Side-chain preferences of a nanobody designed against human carboxypeptidase Z

The surface of human carboxypeptidase Z (CPZ) covered by the modelled binder was made up of helical segments and an adjoining loop, with a mixture of nonpolar, polar and charged side chains. The binder was a nanobody of 121 residues. All structures and effects on binding described here were computed, and none was measured.

Target sequence: NPAGECHRPPAADSATCVDLQLRTCSDAAYNHTTFPNLLQHRSWEVVEASSEYILLSVLHQLLEGQCNPDLRLLGCAVLAPRCEGGWVRRPCRHICEGLREVCQPAFDAIDMAWPYFLDCHRYFTREDEGCYDP

Starting nanobody: QVQLQESGGGLVQPGGSLRLSCAASGFTFDDYGMSWVRQAPGEGREWVSSISSSGGFTWYADSVKGRFTIARDNVKNTLYLLMDSLKSDDTAVYYCAKPHSKGYWYPADYWGQGTQVTVSS

Computed backbone of the complex, before any changes:
Amino acid sequence: NPAGECHRPPAADSATCVDLQLRTCSDAAYNHTTFPNLLQHRSWEVVEASSEYILLSVLHQLLEGQCNPDLRLLGCAVLAPRCEGGWVRRPCRHICEGLREVCQPAFDAIDMAWPYFLDCHRYFTREDEGCYDP
Amino acid sequence: QVQLQESGGGLVQPGGSLRLSCAASGFTFDDYGMSWVRQAPGEGREWVSSISSSGGFTWYADSVKGRFTIARDNVKNTLYLLMDSLKSDDTAVYYCAKPHSKGYWYPADYWGQGTQVTVSS
């Protein structure tokens, strides 16, 4: 099977790219995203009303500036995944895992669990070709 | 079934005070952190304050720090928001919010019906 080499489907999914419109994510390194996002939200109205986005928008205040902006941008990659040329790029798992390790003491200090929507194995892909470092 | 019922809203003059209450049922209240979220007409929801499950940690949005106090009574299953020095910008419907997962106290999957706070001179 030629696919036995590292020839795999790209991490990106075929998609219609739209302008990224989240204020919390305005400093992301990309300008386009898609719907549904990785949490299956289908519109900006749904995203902006979601508990995930609300938490993400205030997380820096809860952690007193620790882990910002990297943790916020990690969440942006879930709520507004990068979309280029009709393809969605999945965020890289190793970035999520590294941030969780570095940031866990900050969450422990305020008795807060790691956000469920930043589950490194559910929403982030392995370091195969095609994942995006947020 | 999770039920959250807010009360205590009303019309108040600038500089005034209100105490909001949220009666919670249908879940083990002291296992969860809780939040207040508000929404002004024509605007998105804005996080106001959160409190850990035990009450040992509290957090406030910059816009309300020093003026609002969040508290909880785990015997009565009630969440409170004490609002002092109210301004016109505080006019909104205030919602009590429960997170889906234990160990969280930020805005959540469950909201009550809300209570209207109106600050006008």
């Amino acid at each position: 099977n030629p696919a036995g080499e590292c020839h795999r489907p790209p991490a990106a999914d075929s998609a219609t790219c739209v302008d990224l419109q989240l204020r919390t994510c305005s400093d992301a390194a990309y300008n386009h995203t898609t719907f549904p996002n990785l949490l299956q939200h289908r519109s900006w109205e749904v995203v902006e009303a979601s508990s995930e986005y609300i938490l993400l928008s205030v997380l820096h205040q809860l952690l007193e500036g620790q882990c910002n902006p990297d943790l916020r941008l990690l969440g942006c990659a879930v709520l507004a995944p990068r979309c280029e040329g009709g393809w969605v790029r999945r965020p890289c798992r190793h970035i999520c895992e590294g941030l969780r390790e570095v940031c866990q003491p900050a969450f422990d200090a305020i008795d807060m669990a790691w956000p469920y929507f930043l589950d490194c194995h559910r929403y982030f892909t392995r370091e195969d070709e095609g994942c995006y470092d947020p | 079934q999770v039920q959250l019922q807010e009360s205590g809203g009303g019309l108040v003059q600038p500089g005034g005070s209100l105490r909001l209450s949220c009666a919670a049922s249908g879940f083990t209240f002291d296992d969860y952190g809780m939040s207040w979220v508000r929404q002004a007409p024509g605007e998105g929801r804005e996080w106001v304050s959160s409190i850990s499950s035990s009450g040992g940690f509290t957090w406030y949005a910059d816009s309300v720090k020093g003026r609002f106090t969040i508290a909880r009574d785990n015997v009565k299953n009630t969440l409170y928001l004490l609002m002092d020095s109210l301004k016109s910008d505080d006019t909104a419907v205030y919602y009590c919010a429960k997170p889906h997962s234990k160990g969280y106290w930020y805005p959540a999957d469950y909201w009550g019906q809300g209570t209207q706070v109106t600050v006008s001179s």

Residues were numbered sequentially along each chain, without an antibody numbering scheme. Each mutant was compared with the parent sequence, meaning the best design up to that point.

For the mutant Tyr106Val, in the binder's third complementarity-determining loop (CDR3), predicted affinity stayed about level. Neither the starting design nor this mutant could be placed reliably on CPZ, so no contacts were available to interpret the exchange of a phenol for a small branched side chain. Tyrosine was retained.

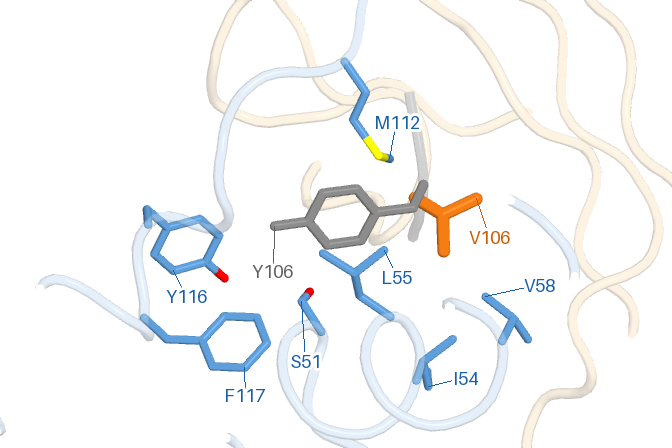
Tyr106Val, with the old side chain in gray, the new one in orange and target residues in blue, including Ser51, Leu55 and Tyr116. In every panel, a dashed line is a polar contact in that particular model; the text counts only contacts that most of the models share.

With Tyr106Trp, the direction of predicted binding was probably downward. The larger aromatic side chain still left the nanobody without a dependable placement, and the cause of the apparent decline remained unclear. The edit was set aside.

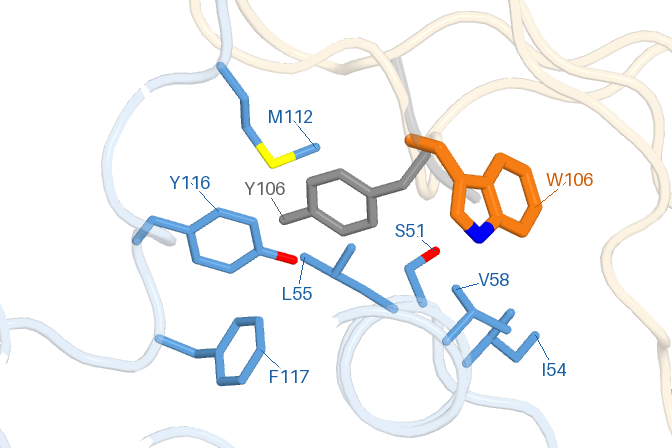
Tyr106Trp among target residues including Ile54, Leu55, Met112 and Phe117.

What Ser101Glu produced in the model was probably weaker binding. It replaced a small hydroxyl side chain in CDR3 with a longer, negatively charged one, but the binding geometry was uncertain both before and after, so contacts offered no explanation. Serine was kept.

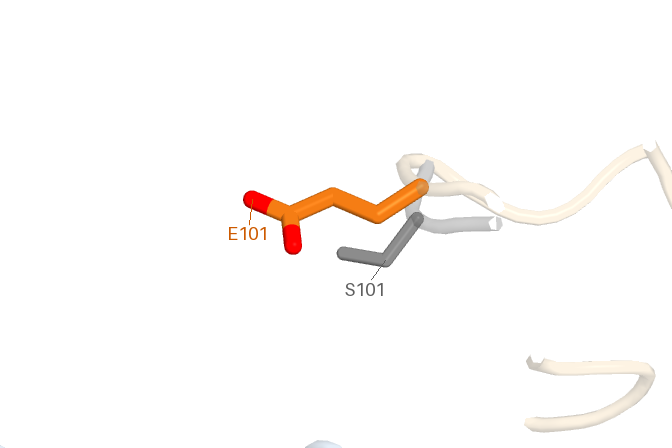
Ser101Glu, with the old binder superimposed on the new pose and no target residue near enough to be drawn.

By the model's reckoning, the Tyr106Phe mutant was a far stronger binder than the parent sequence. A well-defined complex now appeared, in which the phenyl ring lay against Ser51, Ile54 and Leu55 on a target helix. Only a hydroxyl had been removed, which suggested that this largely nonpolar site suited a ring of that size but penalized burial of a polar group. Valine had perhaps been too small, and tryptophan too bulky. Phe106 entered the parent sequence.

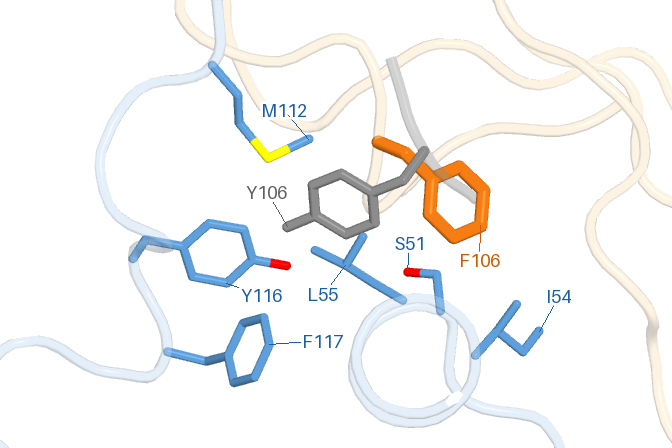
Tyr106Phe beside target Ser51, Ile54, Leu55, Met112, Tyr116 and Phe117.

Phe106Glu greatly weakened predicted affinity for the target. Where phenylalanine had rested on target Ser51, Ile54 and Leu55, glutamate left no reliable arrangement of the two proteins. A carboxylate is costly to remove from water, and this patch presumably offered little in return. Phenylalanine stayed.

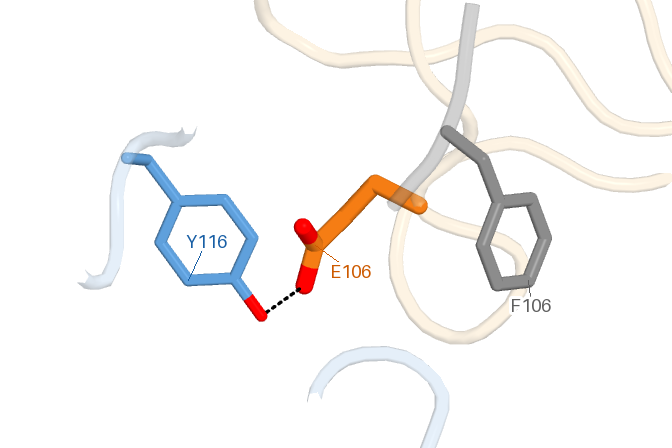
Phe106Glu near target Tyr116, with the old binder superimposed on the new pose.

His100Thr, also in CDR3, amounted to a large loss for predicted binding. The histidine had leaned against target Tyr116, whereas the threonine mutant could not be positioned with confidence. A short branched side chain probably could not replace the flat imidazole against the tyrosine, although a role in shaping CDR3 was also possible. The edit was discarded.

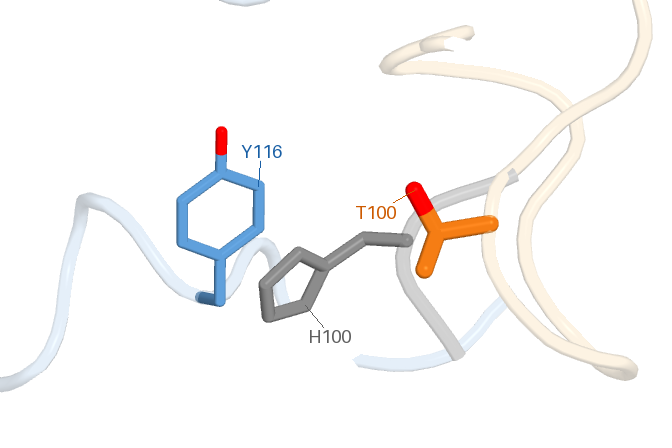
His100Thr next to target Tyr116.

For the mutant Phe57Arg, in CDR2, predicted affinity went up. Phenylalanine had made no consistent contact with CPZ. Arginine lay against target Asp111, formed a salt bridge with it and donated a hydrogen bond to the backbone of target Ala109. A long, positively charged side chain thus appeared well matched to this acidic part of the site, and Arg57 was carried forward with Phe106.

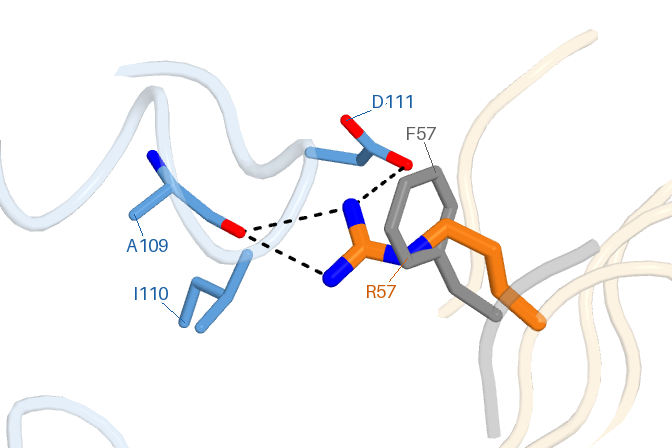
Phe57Arg with target Ala109, Ile110 and Asp111.

The CDR3 edit Pro107Asn sent computed binding sharply downward. Proline had touched target Ser51, Leu55, Tyr116 and Phe117, of which asparagine kept only Ser51. Elsewhere, binder Arg45 lost its packing against target Ala49 and Ile54, and new contacts, such as binder Trp59 with target Leu62, did not compensate. Proline probably supplied both a nonpolar surface and a restraint on the loop backbone, and it was retained.

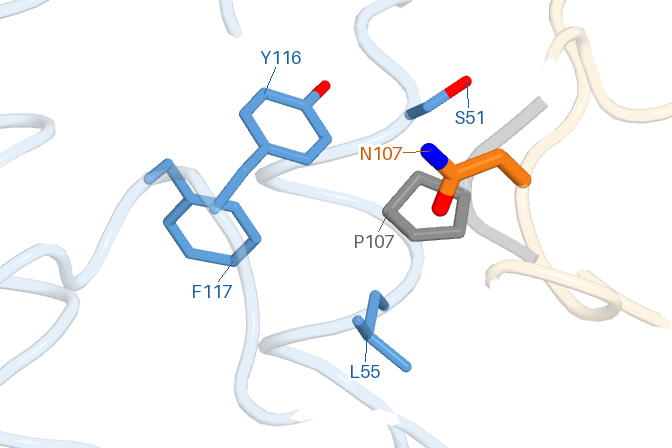
Pro107Asn with target Ser51, Leu55, Tyr116 and Phe117.

At the next CDR3 position, Ala108Met produced much weaker predicted binding. Both residues hydrogen-bonded to target Ser51 through their backbone, and the longer side chain added no packing of its own. Binder Phe106 gained contact with target Val58 and Leu62, while binder Trp105 lost its packing against target Ile110. These mixed changes did not clearly account for so large a decline. The edit was not kept.

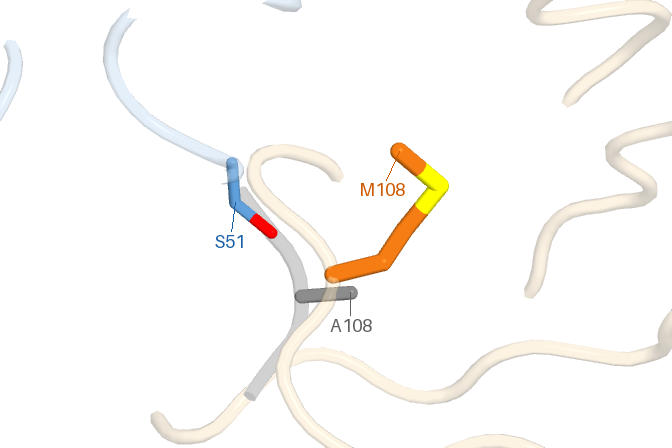
Ala108Met beside target Ser51.

The model rated the Ala108Trp mutant a stronger binder than the parent sequence. The backbone hydrogen bond to target Ser51 gave way to packing against Ser51 and Ile54. Binder Tyr104 also gained contact with target Asp111 and Met112, and binder Phe106 with Met112, although some packing elsewhere was lost. Given the methionine result, added bulk alone was an unlikely explanation, and the broad, rigid indole may have covered the helix in a way that a flexible chain could not. Trp108 joined the parent sequence.

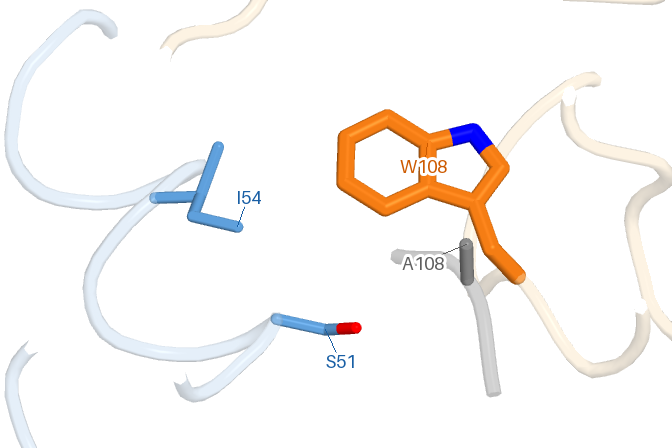
Ala108Trp beside target Ser51 and Ile54.

Ser52Asn, in CDR2, left predicted affinity essentially as it was. Serine only grazed target Asp111, and asparagine did the same, as might be expected of similar polar side chains at the margin of an interface. The parent sequence kept its serine.

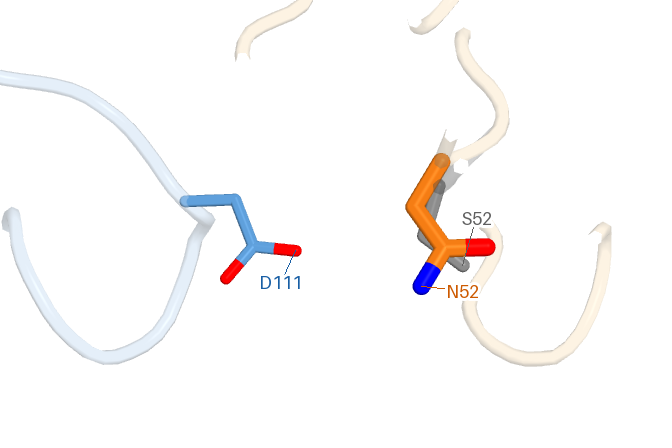
Ser52Asn near target Asp111.

Trp105Tyr, in CDR3, represented a heavy loss for modelled binding. Tyrosine preserved the hydrogen bond to the backbone of target Ile110 and the packing against Met112, but no longer reached Leu62. The salt bridge between binder Arg57 and target Asp111 also disappeared, while binder Trp59 came into contact with target Leu62. The larger indole seemed to be needed to span the target's helix and loop, and it was retained.

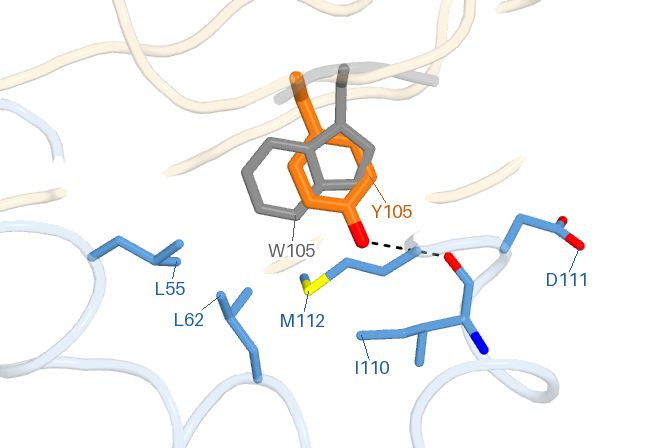
Trp105Tyr with target Leu55, Leu62, Ile110, Asp111 and Met112.

For the mutant Trp108Thr, predicted affinity fell steeply. Threonine restored the backbone hydrogen bond to target Ser51 and touched Ser51 and Tyr116, but gave up Ile54. The nanobody shifted on CPZ, and its Arg57 exchanged the bonds to target Ala109 and Asp111 for a salt bridge with target Glu64. This suggested that the indole helped to hold the binder in a favorable orientation. Tryptophan remained.

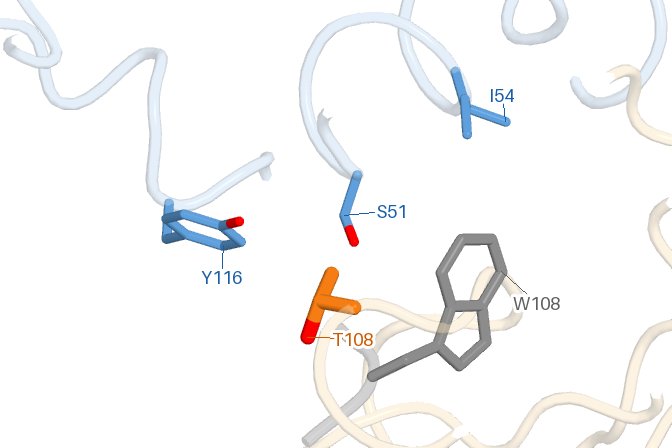
Trp108Thr with target Ser51, Ile54 and Tyr116.

With Phe106Val, predicted binding moved downward. Valine still met target Leu55 and Met112 but fell short of Ser51, Tyr116 and Phe117, all of which the ring had reached. New contacts elsewhere, including a salt bridge from binder Glu43 to target Arg23, did not make up the difference. Nonpolar character was apparently insufficient without the reach of the ring, in keeping with the earlier failure of valine to improve on tyrosine. The edit was set aside.

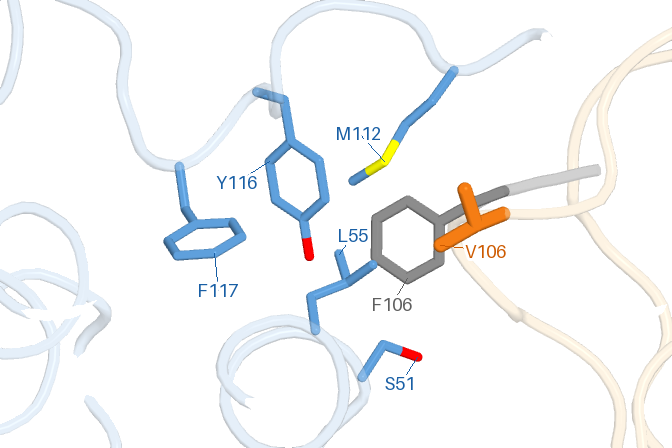
Phe106Val with target Ser51, Leu55, Met112, Tyr116 and Phe117.

The best design of the series combined Phe57Arg, Tyr106Phe and Ala108Trp. It was predicted to bind far better than the starting nanobody, and its interface was modelled with confidence.

Final nanobody: QVQLQESGGGLVQPGGSLRLSCAASGFTFDDYGMSWVRQAPGEGREWVSSISSSGGRTWYADSVKGRFTIARDNVKNTLYLLMDSLKSDDTAVYYCAKPHSKGYWFPWDYWGQGTQVTVSS

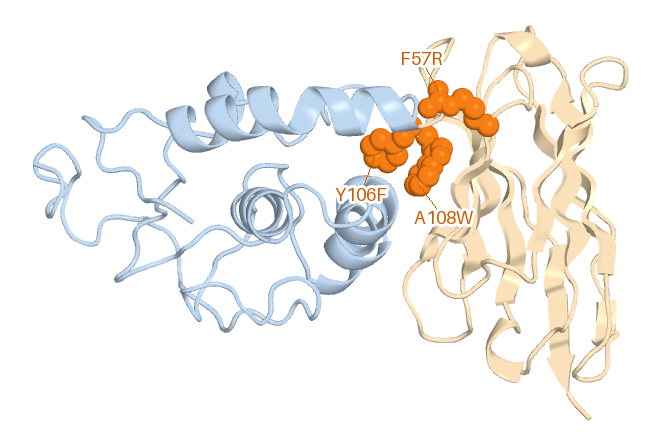
The whole final complex, with CPZ in pale blue, the nanobody in pale orange and the side chains that differ from the start as orange spheres.

Taken together, the predictions favored a binder that laid a ring-rich CDR3 across the nonpolar surface of CPZ. Position 106 was best served by phenylalanine, which touched target Ser51, Leu55, Met112, Tyr116 and Phe117. Tryptophan was preferred at position 105, between target Leu62 and Met112, and at position 108, over target Ser51 and Ile54. Binder His100 and Pro107, each seen against target Tyr116, did not tolerate the single replacement tried. Outside CDR3, the predictions favored arginine at position 57, opposite target Asp111, while position 52 accepted serine or asparagine. Binder Arg45, Trp47, Trp59, Asp62 and Tyr104 completed the interface but were not varied. The choices the predictions disfavored were a hydroxyl, a negative charge or a different size at position 106, a smaller ring at 105, methionine or threonine at 108, and small polar side chains at 100 and 107.